# Variants of a minibinder against an AsnC family regulator

The target was an AsnC family transcriptional regulator from Acidobacteriaceae.

Target sequence: MELDRIDCALLEHLQKDARTPYAELGRRVGLSTPSVIERVRKMEDAEVIRGYHAQVAPENVGLPMRAFIKVTIAGDKLEKFATVVRRVPEVREAHRVTGAESYIVQVAVRDIAHLEKVIDALAPYVATQTSLVLASAIEWNPVIPVAPVLR

Starting minibinder: GKKSVTIELEDNKLKVIIEDGNIIRYIEIERDGDDLTISYKREKEDEKGEKVIQTFKLELKPKDEENWKKIKKVLKIVFKSFAKAIKEVLQ

Co-folded model of the target and the binder:
């Protein structure tokens, strides 16, 4: 799907507040409500918009320790690890990466004992290196879309 | 299984080894002026003799840290976790 300037503006507004009424979005981008709905639906169907979620602060729900876990996995066990990681509810993100490590996994936990249980569930036969999050300069930022040059 | 706590203090470095059955935790806390380094390693041996090794390291320069108040909250959780591991072995 190719995005035009209006699609990019809609994406920026929706990322800042996904609960913005479509009529308000229309006023901001110069479109009727039905036109906004059609553009948003097209972007949803094309998976440009993958969904809408509440952002929860883990520290306010009993999970004050966040960590990135670097996991090194033998190549023949990578598919098994992907299945395992999906079953661990403390995992917020898991990414196959380049470099010495095979995966980087972000988790939210109560403390080190909880982290140990999570690591045991993820990778009982592998070495891990953990980076504890001390502070976050940016918790989340929107993606800035790029539109083609208009003719 | 074996339960022990070994504590060694060398000038500016504190080493703690906590043995709890099939789990051994190594903790090193080093102070250099105001700077702080915490090193952690946990080895767990399963029933088949295979080991899971988990490590982390914190290197902190409090004078240079812009978010020191938030960083102290994480440090409190870390030290409380270490104290709990020691208490569970010594109970």
């Amino acid at each position: 799907m190719e995005l035009d300037r209006i699609d990019c503006a809609l994406l920026e507004h929706l990322q800042k507040d996904a609960r913005t009424p479509y009529a308000e979005l229309g006023r901001r981008v110069g479109l009727s409500t039905p036109s906004v709905i059609e553009r948003v639906r097209k972007m949803e169907d094309a998976e440009v918009i993958r969904g809408y979620h509440a952002q929860v602060a883990p520290e306010n729900v009993g999970l004050p320790m966040r960590a990135f876990i670097k996991v090194t996995i033998a190549g023949d066990k990578l598919e098994k690890f992907a299945t395992v990681v999906r079953r661990v509810p403390e995992v917020r993100e898991a990414h196959r990466v380049t470099g010495a490590e095979s995966y980087i996994v972000q988790v939210a936990v109560r403390d080190i004992a909880h982290l140990e249980k999570v690591i045991d569930a993820l990778a009982p036969y592998v070495a891990t290196q953990t980076s504890l999050v001390l502070a976050s300069a940016i918790e989340w930022n929107p993606v800035i879309p790029v539109a083609p040059v208009l003719r | 299984g074996k339960k022990s706590v070994t504590i060694e203090l060398e000038d500016n470095k504190l080493k703690v080894i906590i043995e709890d059955g099939n789990i051994i935790r190594y903790i090193e806390i080093e102070r250099d002026g105001d700077d702080l380094t915490i090193s952690y390693k946990r080895e767990k041996e399963d029933e088949k003799g295979e080991k899971v090794i988990q490590t982390f390291k914190l290197e902190l320069k409090p004078k240079d840290e812009e978010n020191w108040k938030k960083i102290k909250k994480v440090l409190k959780i870390v030290f409380k976790s270490f104290a709990k591991a020691i208490k569970e072995v010594l109970q």

All structures were generated computationally, and each effect on binding was predicted from those models rather than measured.

## Y40R+I71M

Replacing binder residues Y40 and I71 with arginine and methionine made the modelled interaction much weaker. Y40, on strand 4, had hydrogen-bonded to target E116, while I71, in the helix, had rested against target L134. The variant could not be placed reliably on the target, and neither replacement could be blamed individually.

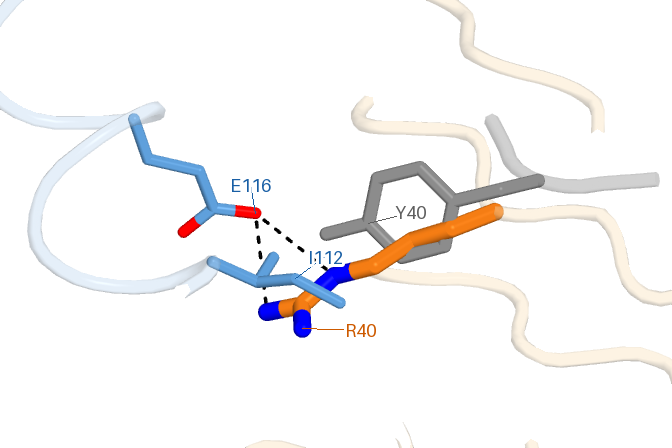
Y40R near target I112 and E116, with the old side chain gray, the new one orange and target residues blue. Each close-up shows one of several predicted models, with close polar atoms joined by dashes; the text goes by what most predictions agree on, which may be fewer bonds.

## R42D

With R42D, the modelled interaction was far weaker than in the starting design. The strand 4 arginine had lain against target E116 and formed salt bridges with both E116 and D120. No dependable pose emerged, but aspartate would put a negative charge beside two carboxylates, probably turning attraction into repulsion.

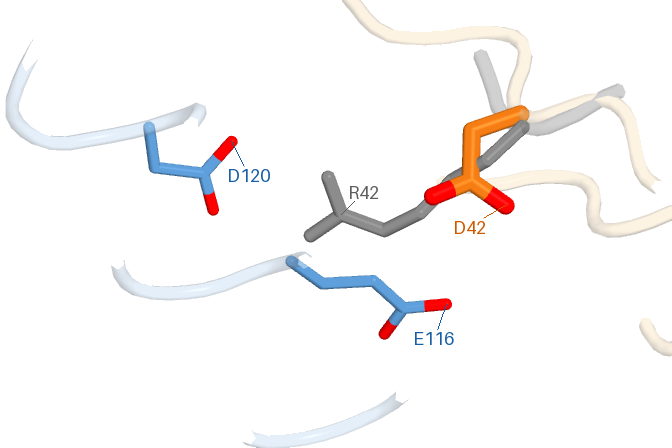
R42D laid onto the earlier design's pose, beside target E116 and D120.

## R42N

R42N also weakened the modelled interaction sharply and left the binder's placement uncertain. Asparagine is neutral, so repulsion alone could not explain both results at this position. The likelier common cause was losing a long, positive side chain that reached target E116 and D120.

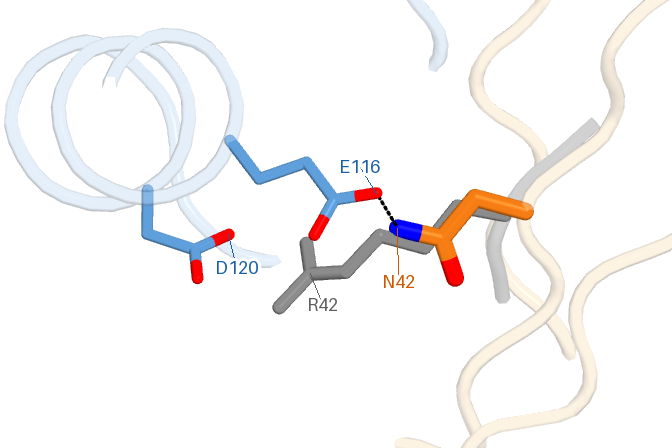
R42N beside target E116 and D120.

## V52T

V52T strengthened the modelled interaction, and this variant became the current lead. On strand 5, valine had leaned on target P124 and Y125. Threonine has a similar shape but carries a hydroxyl, and it hydrogen-bonded to the Y125 backbone. Binder I53 gained a backbone hydrogen bond with target V126 and contact with A127, suggesting more extensive pairing between the two proteins' strands. Binder Y40 also picked up target I112.

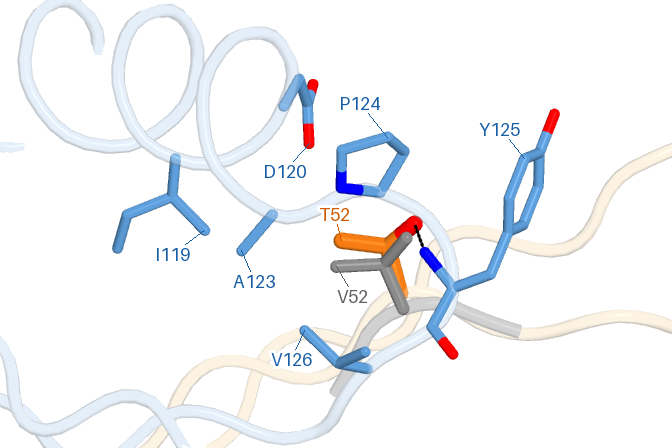
V52T among target residues including P124, Y125 and V126.

## F56H

Against the new lead, F56H gave a much weaker modelled interaction. The phenylalanine had projected from strand 5 onto target I112, T130 and L132. Histidine is smaller and more polar, and presumably suited this largely hydrophobic patch poorly, though there was no trustworthy pose to inspect.

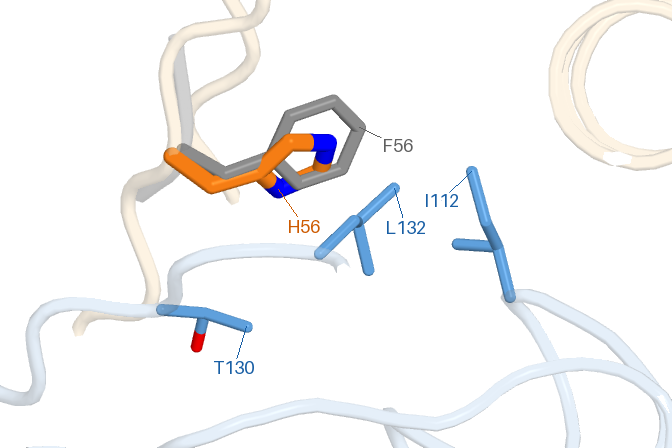
F56H with target I112, T130 and L132.

## D46L

The modelled interaction got weaker with D46L. On strand 4, aspartate had touched target Y125, whereas leucine met P124 instead. Losing the tyrosine contact may have mattered, or this spot may prefer a polar side chain.

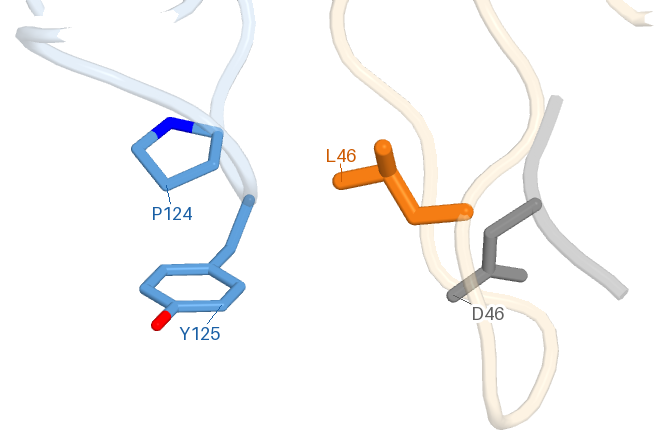
D46L near target P124 and Y125.

## A85M

A85M produced a stronger modelled interaction and was carried forward with V52T. Alanine at this helix position had made no consistent contact with the target, but methionine reached target I112. Its long, flexible side chain probably helped bury a hydrophobic residue that several binder side chains already surrounded.

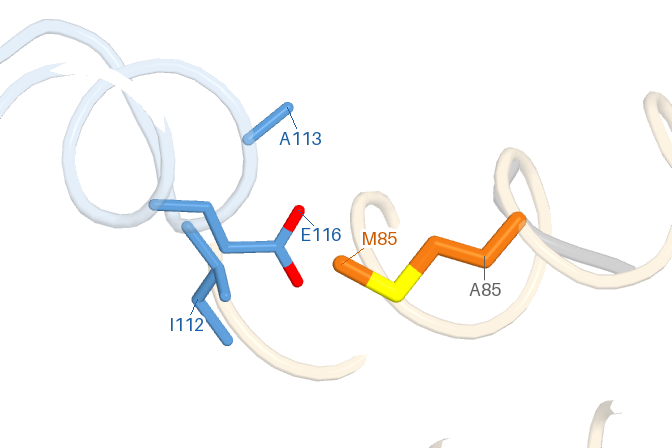
A85M with target I112, A113 and E116.

## T55L

T55L left the modelled interaction far weaker. The backbone at this strand 5 position still paired with target T128 and T130, but threonine's additional hydrogen bond to the T128 backbone disappeared. Leucine has no hydroxyl to make that bond, and it also lacks the β-branching that favors a strand conformation.

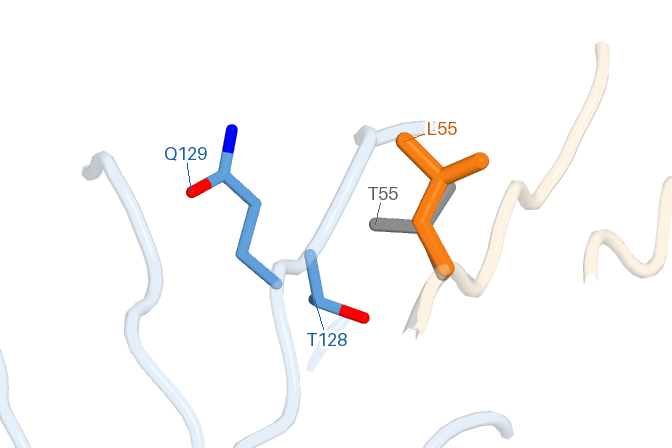
T55L beside target T128 and Q129.

## I18V+M85A

Together, I18V and M85A weakened the modelled interaction. Binder position 18, on strand 2, made no lasting target contact with either side chain. Returning position 85 to alanine removed its contact with target I112, which, given the A85M result, plausibly explained the decline. An effect of I18V within the binder could not be excluded.

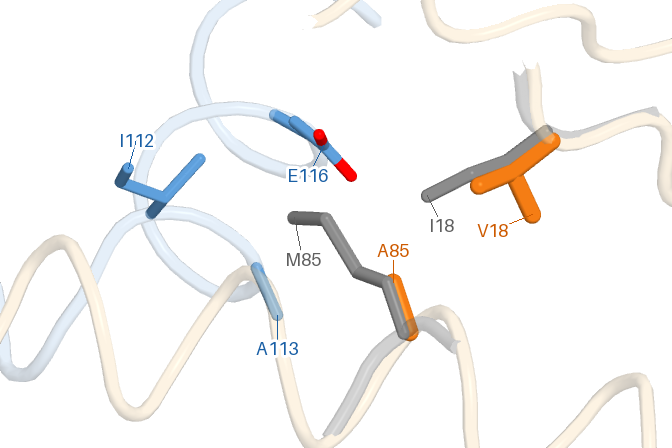
The I18V+M85A variant, with target I112, A113 and E116.

## F56W

F56W left the modelled interaction essentially unchanged and was not kept. Tryptophan covered the same target residues as phenylalanine: I112, T130 and L132. Binder Q54 gained hydrogen bonds to target D120 and the E116 backbone, and binder L58 shifted from target L132 to L134. However, binder V78 and F82 lost target I112, so the gains and losses accompanying the larger ring may have cancelled.

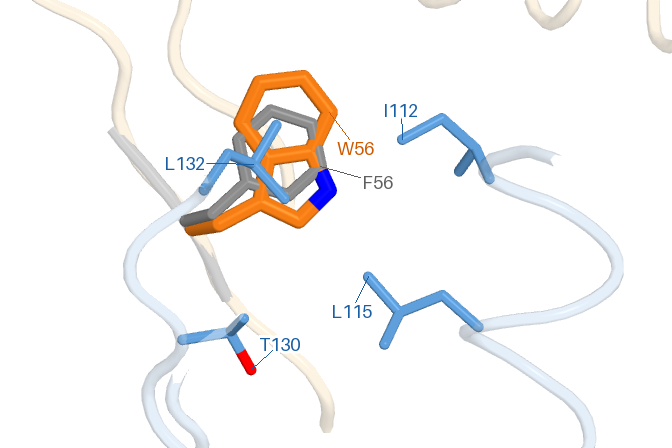
F56W among target I112, L115, T130 and L132.

## D46N+F56M

The modelled interaction grew stronger with D46N+F56M, and both replacements joined the current lead. Binder N46 still touched target Y125, and M56 still met target I112, T130 and L132, so the contacts did not explain the gain. Methionine may have fitted more easily, or removing a negative charge may have helped near an acidic surface, but neither replacement was tested alone.

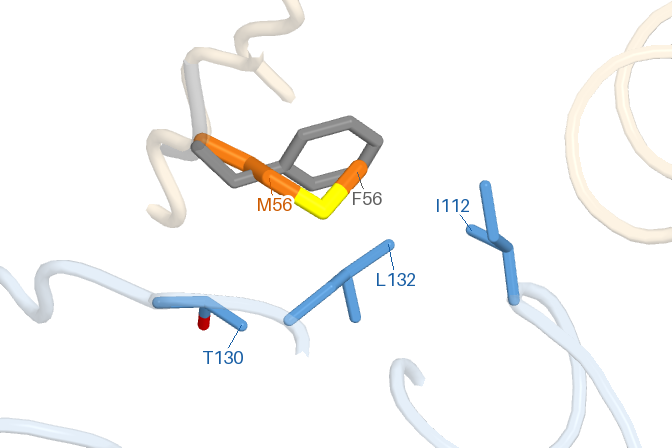
F56M with target I112, T130 and L132.

## R25P+I77V

R25P+I77V greatly weakened the modelled interaction, leaving no reliable pose. Binder R25, on strand 3, had formed a salt bridge with target E116, and I77, in the helix, had contacted target P64, M65 and D111. Proline removes the charge and tends to disrupt strands, while valine has less reach than isoleucine. Either could have contributed.

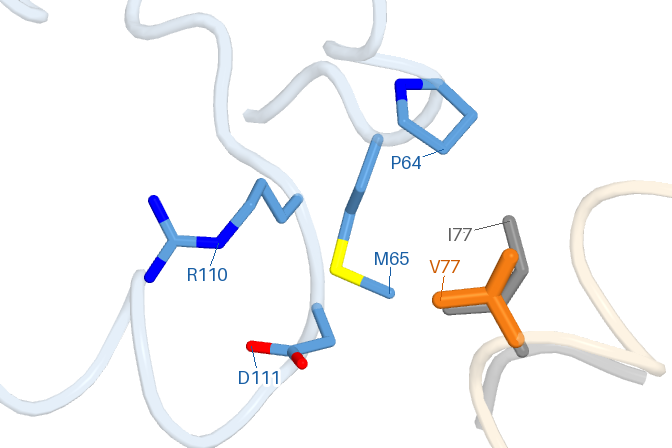
I77V near target P64, M65, R110 and D111.

## I77W

A weaker modelled interaction followed from I77W. Tryptophan kept isoleucine's contacts with target P64 and M65 but lost D111. The broad, rigid ring apparently matched this surface less well than the compact branched chain.

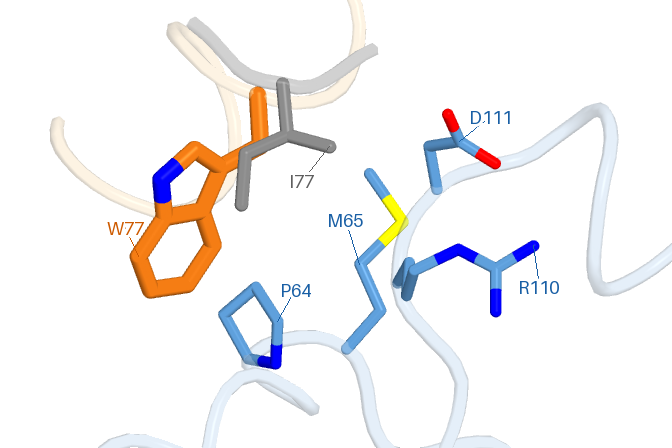
I77W near target P64, M65, R110 and D111.

## S81M

S81M made the modelled interaction much weaker. From the binder's helix, serine had both touched target I112 and hydrogen-bonded to its backbone. Methionine kept the contact without the bond, and binder Y40 and M85 both lost I112. This suggested that a small polar residue here let its neighbors approach the target closely.

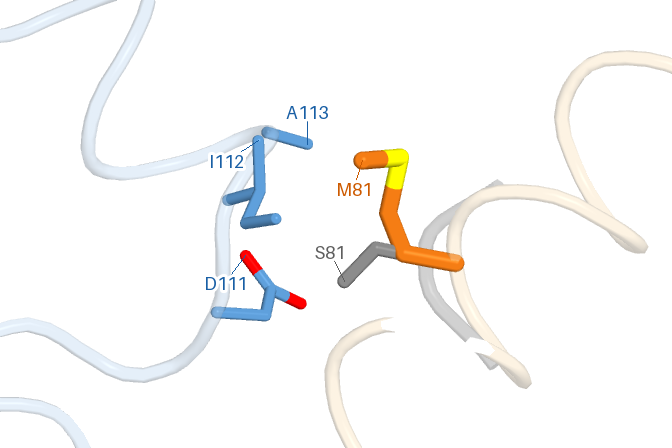
S81M beside target D111, I112 and A113.

## K44N+M56Q

Combining K44N with M56Q weakened the modelled interaction severely. On strand 4, lysine's salt bridge with target D120 gave way to a glancing contact from asparagine. Binder Q56 retained target L132 but lost I112 and T130. A charge pair and hydrophobic packing had gone together, so their costs could not be separated.

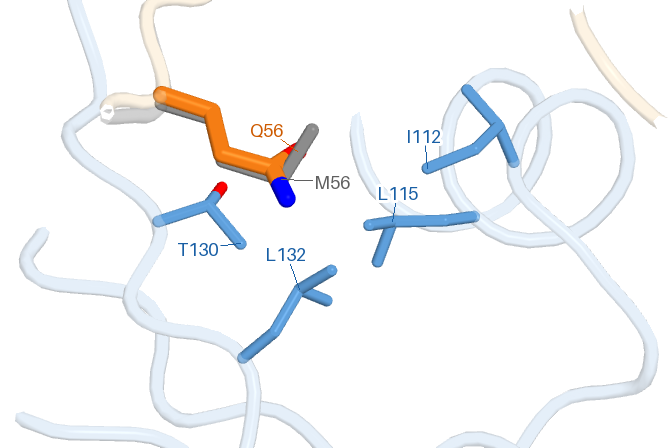
M56Q among target I112, L115, T130 and L132.

## T55G

With T55G, the modelled interaction became far weaker. Like leucine, glycine preserved backbone pairing with target T128 and T130 but lost the extra bond to T128. Binder I53 also let go of target V126 and A127, and binder E50 of target Y125.

Binder K44 gained a hydrogen bond to the target's P124 backbone, and binder T52 settled against target Y125 and V126, evidently without compensating. The missing hydroxyl was again a likely cause, perhaps compounded by glycine's flexibility.

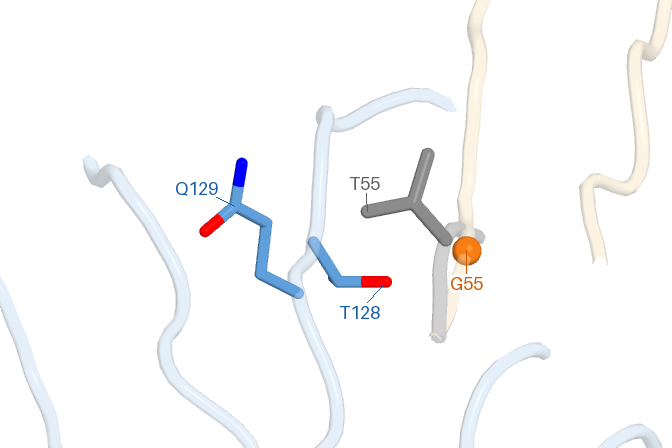
T55G beside target T128 and Q129.

## R42Y+T55L

R42Y+T55L gave a weaker modelled interaction than the current lead. Binder Y42 still lay against target E116, but the salt bridges with E116 and D120 were gone. Binder L55 again lacked the extra bond to target T128, although it now touched Q129, and binder Q54 gained a hydrogen bond to the target's E116 backbone. Those additions may have made the decline milder than with T55L alone, but the two variants were compared with different leads.

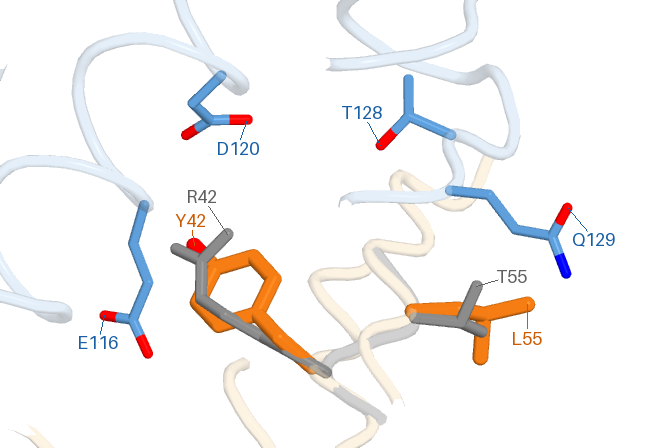
R42Y+T55L with target E116, D120, T128 and Q129.

## The resulting design and the target's preferences

The best design overall carried D46N+V52T+F56M+A85M. Its interface was confidently predicted, and its modelled interaction was much stronger than that of the starting minibinder.

Final sequence: GKKSVTIELEDNKLKVIIEDGNIIRYIEIERDGDDLTISYKREKENEKGEKTIQTMKLELKPKDEENWKKIKKVLKIVFKSFAKMIKEVLQ

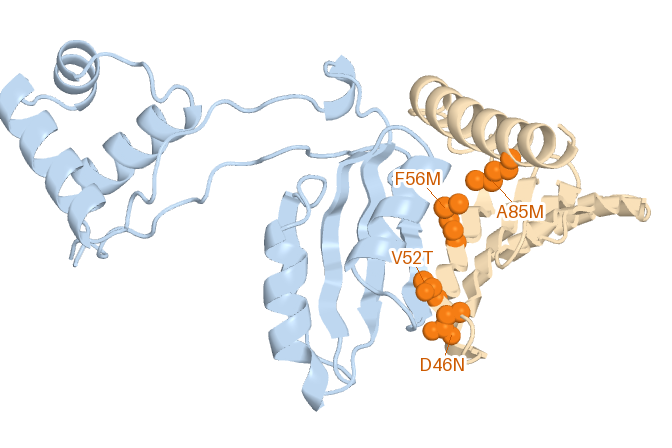
The whole final complex, with the target pale blue, the binder pale orange and side chains that differ from the start as orange spheres.

The predictions favored a binder whose strand 5 paired with target V126, T128 and T130. Threonine suited binder positions 52 and 55, where it added hydrogen bonds to the target backbone. Opposite the target's acidic E116 and D120, the favored arrangement was long, positive side chains at binder positions 25, 42 and 44, supported by Y40. Among these four, only R42 was tested by single replacements.

Around target I112 and L132, the models preferred hydrophobic side chains: methionine at binder position 85, and methionine, phenylalanine or tryptophan at 56. They also favored a small hydrogen-bonding serine at binder position 81, and isoleucine over tryptophan at 77. The binder changes to avoid, on these predictions, were removing the positive charge at 42 or the hydroxyl at 55, placing polar residues at 56 or leucine at 46, and adding bulk at 77 or 81.